Editing a minibinder against a HicB-like antitoxin

The target was a HicB-like antitoxin of toxin-antitoxin system domain-containing protein.

Target sequence: MRLIYPACFYPSEDGYTVVFPDLPGCVTEGDTLPEAMDMAIDAASGWLLSEVEENKQLPKATNIKNVIPNEYENGFVSLIGVDLDEYSQKHGNKAVKKTLTIPAWLNTIAEENNVNFSQVLQSALKDQLGI

Starting binder sequence: NKERLELFLANAERSFAILQRQYEKIKERAGTNESAQEQLKRIEEDMEVIFERIIELEEKLEEQ

Structure prediction before any mutation:
């Protein structure tokens, strides 16, 4: 499910504050414009997914031409596109099977120590990806 | 889903903390400025919306 909402970006000394006029209480920030954009996508996705999972009707998006960025000074407006299915899967527990090979000596040690290969792999991936 | 509710709660708490910080910054320098006072009112309204949402999510988590 793909959705688009306008967002107001407000520059400040420390970065950007982002407010969604159609999504009450959906506010985020970032230290740089690229980070603020990423945070805006994430915040809107979480807000909208919360409403969808509670079977609430989603707010209608205001036409970007009618959005006035007046919450703070020097605001500008941008469109934010979100993919709720992608966001839901990213924060879901659906497992995917992966077939991989490790050295036999390492496998023997890991099994002797009752290592959970899946948990170790997940932790290593999260660390490498910075999540 | 408890894990999903915890995600939504964390997002709402982050939004509240951002608004609270912005409120204090503006309040410190606002004085009697009419434009700044109007900003504070809008921020208060958004904080109330988020606070009500936080309470709702906490209640749902207790039901899990």
């Amino acid at each position: 499910m793909r959705l688009i909402y306008p967002a107001c970006f407000y520059p400040s000394e420390d970065g950007y504050t982002v407010v969604f006029p159609d999504l009450p209480g959906c506010v985020t920030e970032g230290d740089t414009l690229p980070e603020a954009m990423d945070m805006a996508i994430d915040a809107a996705s979480g807000w909208l997914l919360s409403e969808v999972e509670e079977n609430k009707q989603l707010p209608k998006a205001t036409n970007i031409k009618n959005v006035i960025p007046n919450e703070y000074e020097n605001g500008f407006v941008s469109l934010i596109g979100v993919d709720l299915d992608e966001y839901s899967q990213k924060h879901g527990n659906k497992a995917v099977k992966k077939t991989l090979t490790i050295p036999a000596w390492l496998n023997t040690i890991a099994e002797e120590n009752n290592v959970n290969f899946s948990q170790v792999l997940q932790s290593a991936l999260k660390d490498q990806l910075g999540i | 889903n408890k894990e999903r509710l915890e995600l939504f709660l964390a997002n709402a708490e982050r939004s509240f903390a951002i608004l609270q910080r912005q409120y204090e910054k503006i309040k410190e320098r606002a004085g009697t400025n009419e434009s700044a006072q109007e900003q504070l009112k809008r921020i208060e309204e958004d904080m109330e919306v988020i606070f009500e949402r936080i309470i709702e999510l906490e209640e749902k988590l207790e039901e899990q």

All structures and effects on binding here are a model's plausible predictions, not measurements.

The first candidate changed binder F to N at position 8 and K to N at position 60, and its predicted interaction with the target was disfavoured. In the first helix, F8 had rested against target L49, S50 and E53, whereas N8 only hydrogen-bonded to S50. In the second helix, position 60 lost its salt bridge to target E54. Either loss could have mattered, and the starting design remained the parent.

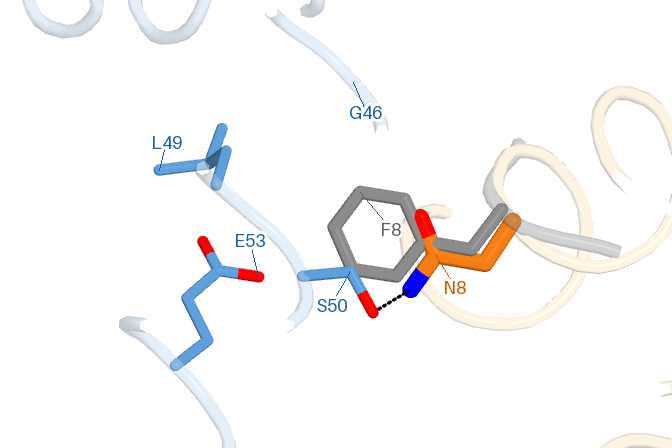
F to N at position 8 near target L49, S50 and E53, with the old side chain gray, the new one orange and target residues blue. Throughout, dashed lines are the polar contacts of just the one model drawn; the text follows the consensus of the predictions, so the two can differ.

Against the parent, L to K at position 57 likely lost on binding. The leucine had no stable target contact, and the lysine reached target S50 and E54. However, binder R53 switched its salt bridge from target E54 to E51, and binder F8 left target L49. The added charge may have competed with an existing pairing.

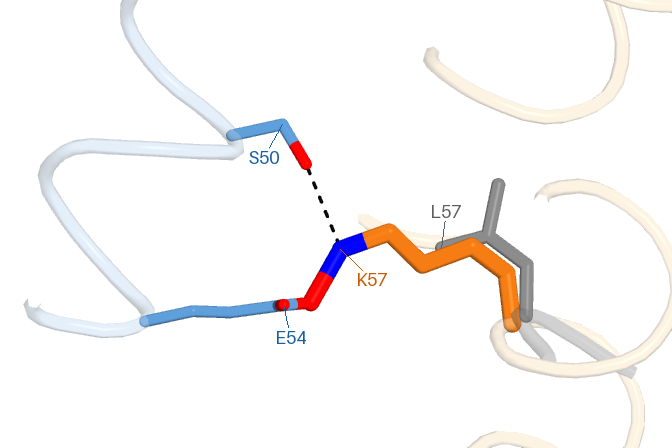
L to K at position 57, with target S50 and E54.

With I to Y at position 18, the binder was predicted to bind far worse. The isoleucine had lain across target strand residues V27, T28 and E29. The variant could not be placed reliably, so crowding by the larger ring was only a guess.

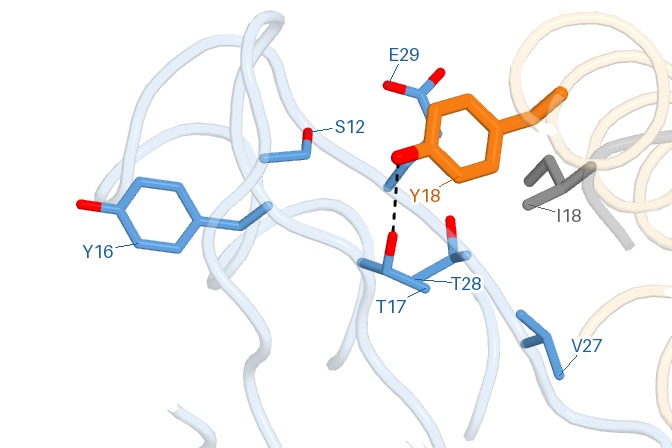
I to Y at position 18, near target T17, V27, T28 and E29.

E to N at position 3 made predicted binding essentially no different, and the parent stayed. A hydrogen bond to target N93 faded to a marginal contact, suggesting that it had contributed little.

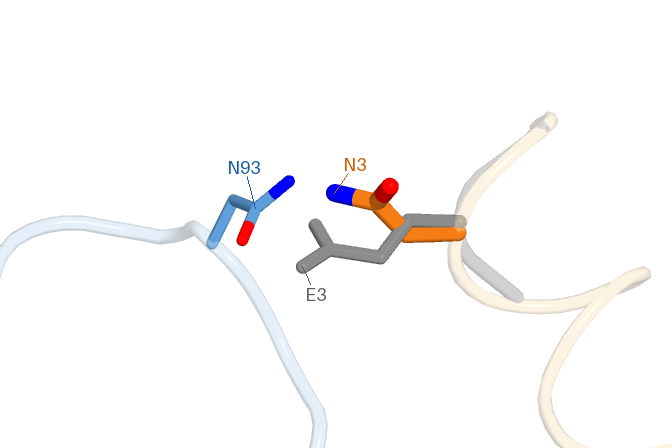
E to N at position 3, with target N93.

With E to I at position 3, the target was expected to be held about equally tightly. Isoleucine could not supply the hydrogen bond and only grazed target H91 and N93. The position seemed tolerant of quite different chemistry, and the edit was not kept.

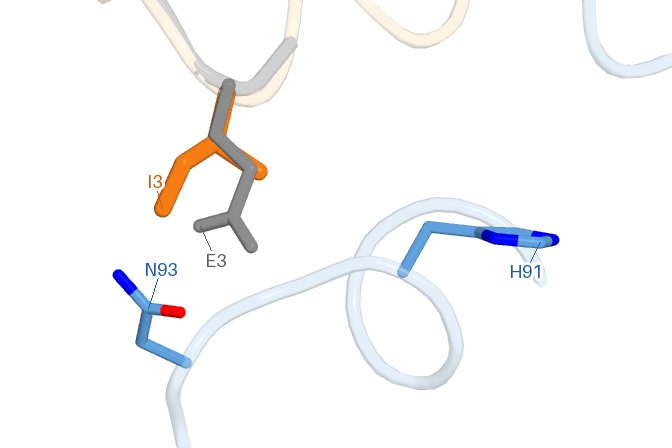
E to I at position 3, with target H91 and N93.

The next candidate paired L to M at position 7 with R to L at position 53; predicted binding was greatly diminished. Binder L7 had nestled against target Y87 and H91, while binder R53 had hydrogen-bonded to target S50 and paired with E54, which a leucine side chain cannot do. No dependable arrangement emerged, and the edits could not be judged separately.

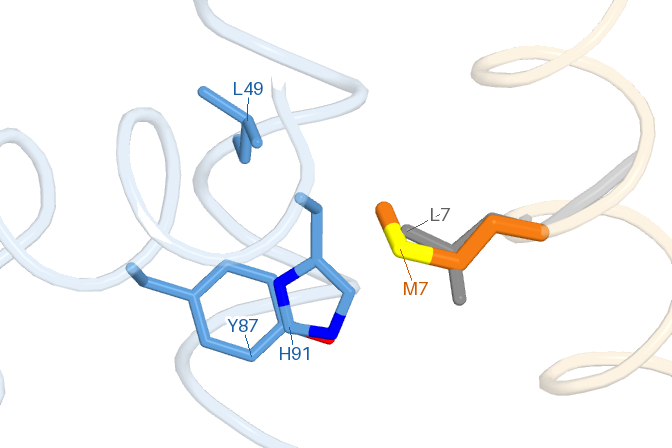
L to M at position 7, with target L49, Y87 and H91.

Under R to Y at position 4 plus R to T at position 14, the modelled interaction was disfavoured. Binder Y4 still touched target L49 and E53 and reached H91 and G92, but the salt bridge to E53 was gone. Position 14 lost faint contacts with target T28 and M39. Extra packing may not have repaid the lost charge, though neither edit was isolated.

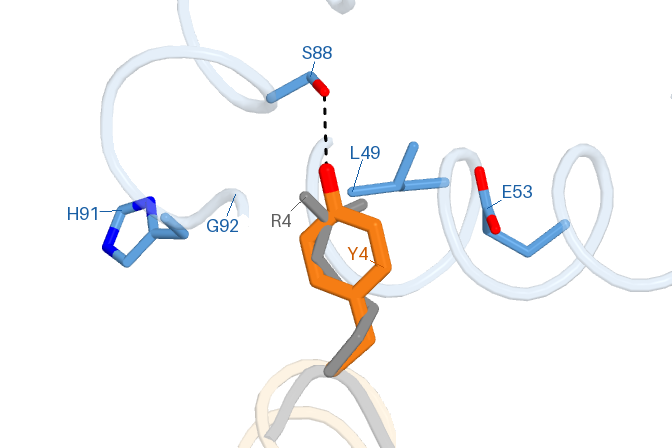
R to Y at position 4, with target L49, E53, S88, H91 and G92.

Against the parent, F to Y at position 8 with N to Q at position 11 likely won on binding. Binder Y8 laid its ring against target G46, L49 and S50 and hydrogen-bonded to E53. Where binder N11 had hardly reached the target, the longer glutamine hydrogen-bonded to target D42 and Y87. Binder R14 also settled against target M39. Adding polar bonds while keeping the ring plausibly helped, and the pair became the new parent.

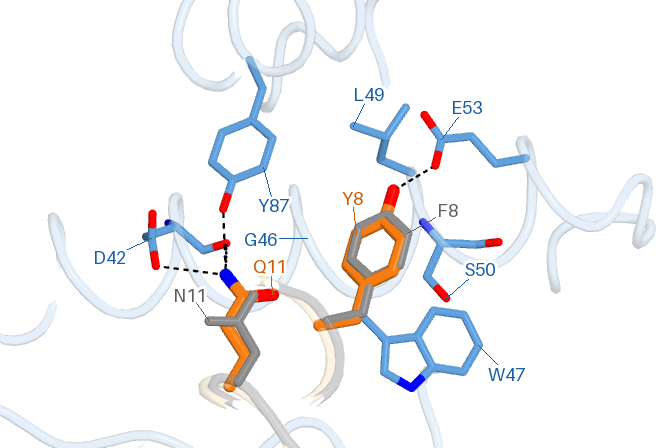
F to Y at position 8 and N to Q at position 11, near target D42, G46, L49, S50, E53 and Y87.

With S to E at position 35, the binder was predicted to bind about equally well. Neither residue made lasting contact from this second-helix site. Binder R42 lost a hydrogen bond to the backbone of target N70 at no evident cost, and the parent stayed.

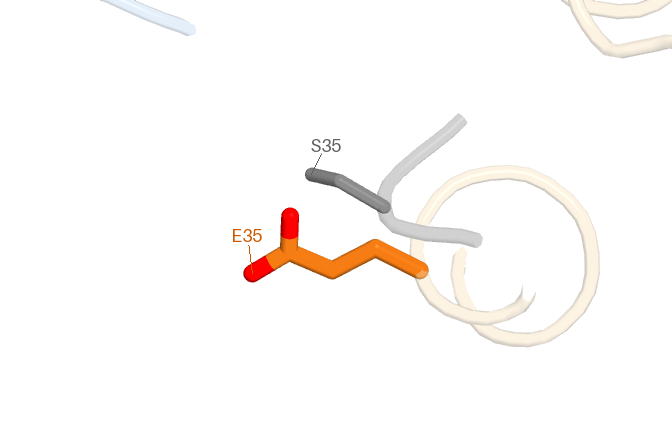
S to E at position 35, with no target residue close enough to draw.

R to Q at position 4 with Q to R at position 39 made computed binding much weaker. Binder R4 had lain against target L49, paired with E53 and hydrogen-bonded to S88, all of which glutamine merely skimmed. Position 39 lost its hydrogen bond to the backbone of target E71 and its close fit against E71 and Y72. Both patches loosened, so the blame could not be divided.

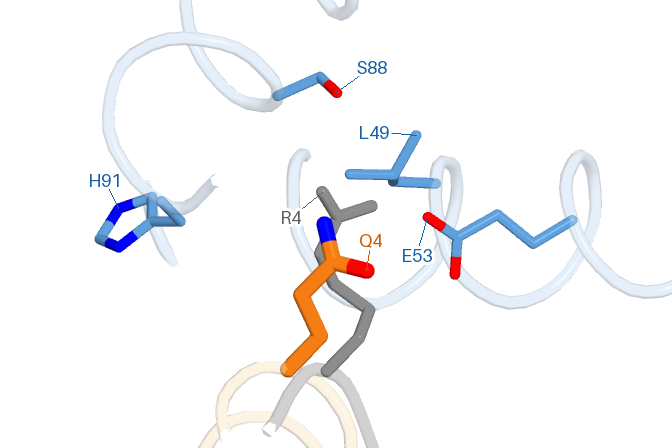
R to Q at position 4, with target L49, E53, S88 and H91.

With Y to V at position 8, the target was expected to be held far more weakly. Valine retained only target S50, giving up G46, L49 and the hydrogen bond to E53. Binder R4 also lost contacts with target E53 and S88. A small branched side chain seemed unable to span this helical surface as a ring did.

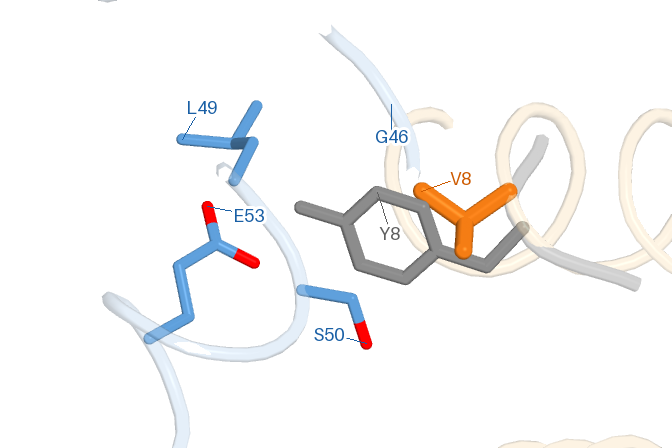
Y to V at position 8, with target G46, L49, S50 and E53.

The next edit was I to Y at position 50; modelled binding was sharply diminished. Tyrosine kept the contact with target G25 and added a hydrogen bond to its backbone, while binder S15 lost packing against target V27. The contacts did not clearly explain so large a drop, although extra bulk against the target loop may have shifted the binder.

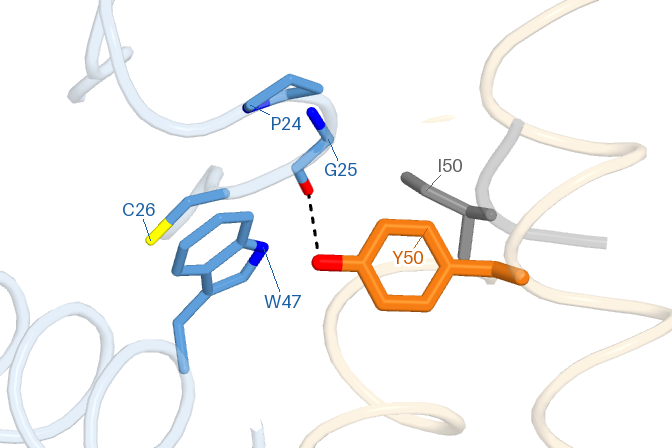
I to Y at position 50, with target P24, G25, C26 and W47.

Under L to A at position 19, the predicted interaction was favoured, and this candidate became the parent. Leucine had touched target V27, whereas alanine made no persistent contact, so the contacts did not explain the gain. Perhaps the smaller, helix-friendly residue let the first helix sit more comfortably.

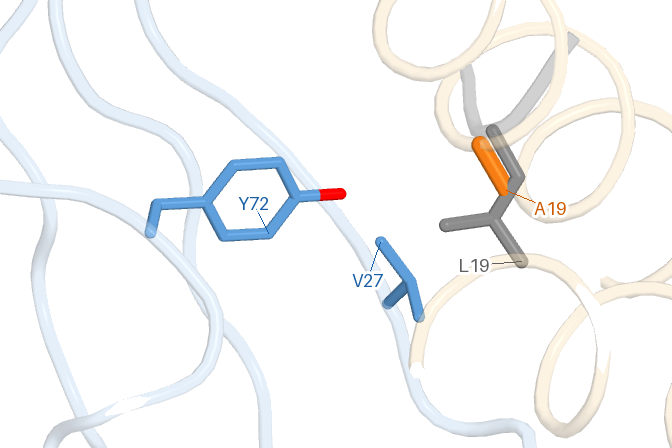
L to A at position 19, with target V27 and Y72.

Against that parent, Q to R at position 39 with D to A at position 46 likely lost on binding. Binder Q39 had only brushed the target here, while R39 leaned on target E71 and formed a salt bridge with E73. Alanine removed a negative charge near target E71. Both changes looked helpful locally, leaving the loss unexplained.

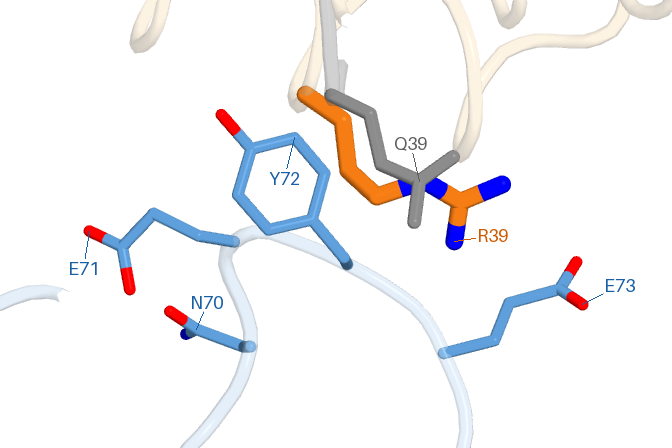
Q to R at position 39, with target N70, E71, Y72 and E73.

With R to S at position 29, the binder was expected to bind about as well as before. Only a glancing contact with target E73 disappeared, which suggested a peripheral position. The parent was retained.

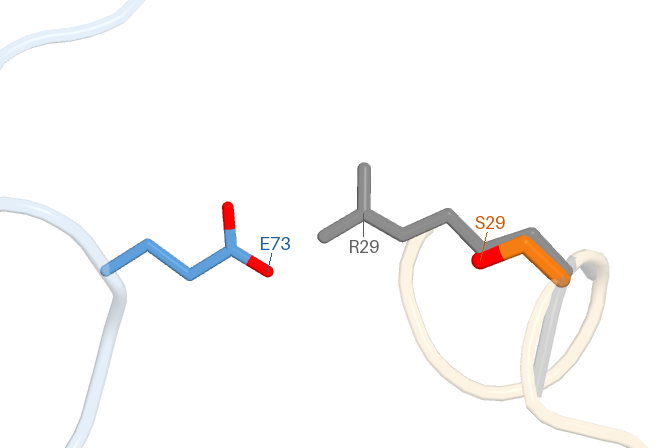
R to S at position 29, with target E73.

I to S at position 18 made predicted binding much weaker. Serine still met target T28 and E29 but no longer covered V27. Binder R14 traded a hydrogen bond to the backbone of target E29 for a salt bridge with target D42. Together with the tyrosine result, this suggested that the strand suited a medium-sized hydrophobic side chain.

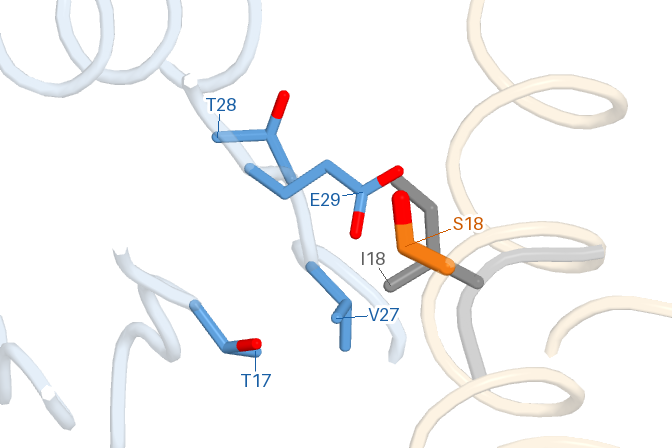
I to S at position 18, with target T17, V27, T28 and E29.

With K to R at position 25, the modelled hold on the target was about equally tight. Arginine turned a faint contact with target D14 into a salt bridge, but such pairs often gain little when water competes for the charges. The edit was not carried forward.

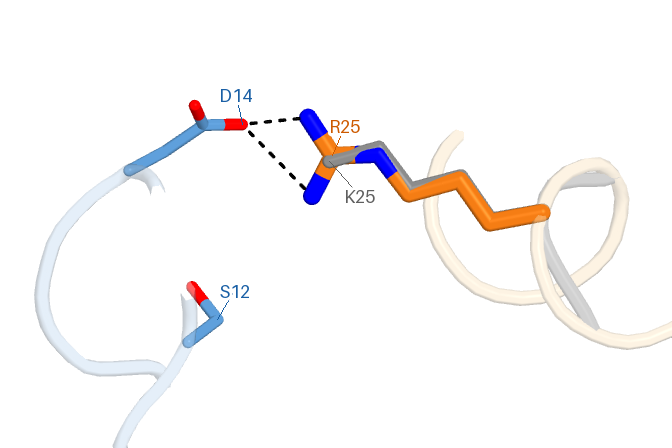
K to R at position 25, with target S12 and D14.

Another candidate combined Y to F at position 8 with E to F at position 56; predicted binding was roughly preserved, and the parent stayed. Binder F8 covered target G46, L49, S50 and E53 without the hydrogen bond. Binder F56 replaced a repulsive charge near target E54 with packing, while binder R53 lost its salt bridge there. The ring at position 8 may have mattered more than its hydroxyl, unless the edits offset each other.

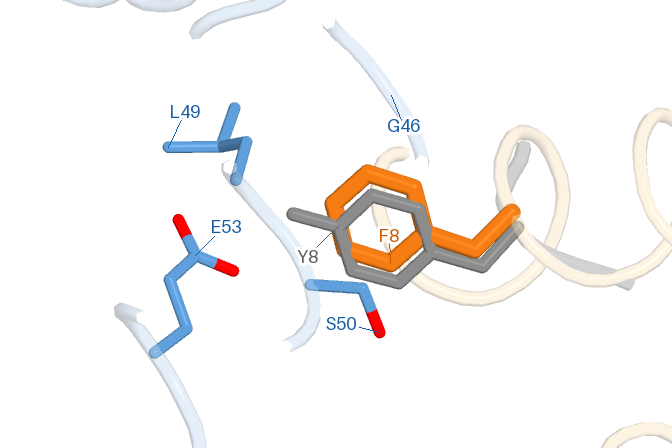
Y to F at position 8, with target G46, L49, S50 and E53.

Under R to L at position 21, the computed interaction was disfavoured. The salt bridge to target E29 vanished and leucine offered no contact in its place, suggesting that this charge pair was useful.

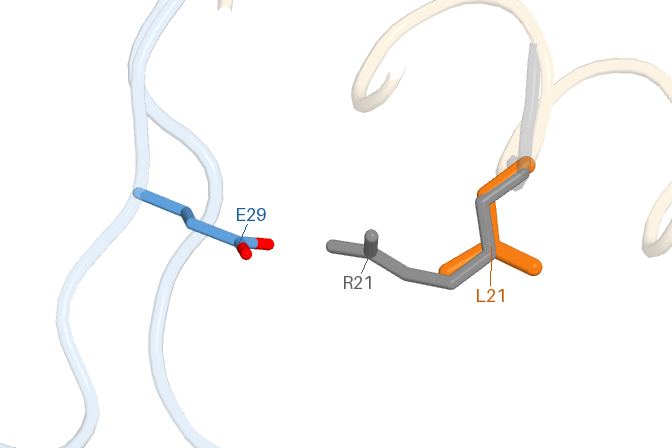
R to L at position 21, with target E29.

The best design carried F to Y at position 8, N to Q at position 11 and L to A at position 19. It was predicted to bind far better than the start, with a confidently modelled interface.

Final binder sequence: NKERLELYLAQAERSFAIAQRQYEKIKERAGTNESAQEQLKRIEEDMEVIFERIIELEEKLEEQ

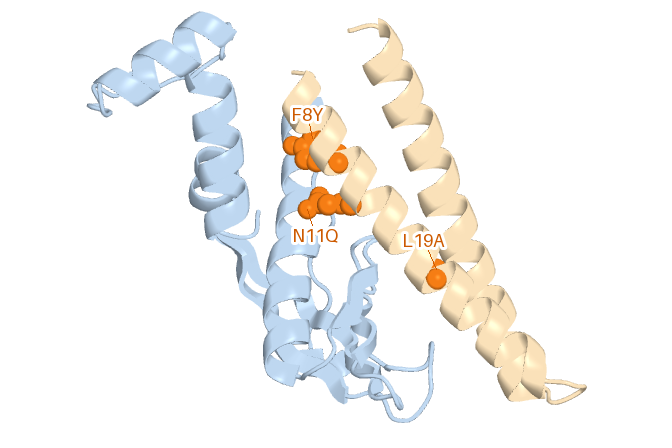
The whole final complex, with the target pale blue, the binder pale orange and side chains that differ from the start as orange spheres.

The predictions favoured a first helix with an aromatic ring at position 8 against target G46, L49 and S50, and isoleucine at position 18 across target V27 to E29. They also favoured arginine at position 21 for target E29 and a small alanine at position 19. Paired edits supported, less directly, glutamine at position 11 for target D42 and Y87, arginine at position 4 for target E53, leucine at position 7 for target Y87 and H91, and positive charges at positions 53 and 60 for target E54. Binder Q22, I26 and I43 gathered around target Y72 but were never varied.

The predictions argued against small side chains at position 8, serine or tyrosine at position 18, tyrosine in place of isoleucine at position 50, and lysine at position 57. Arginine at position 39 was suspect, though never tried alone. Positions 3, 25, 29 and 35 tolerated their edits without benefit. Overall, a new hydrogen bond or salt bridge was no guarantee of better predicted binding, and side-chain size at the close-fitting positions appeared to matter more.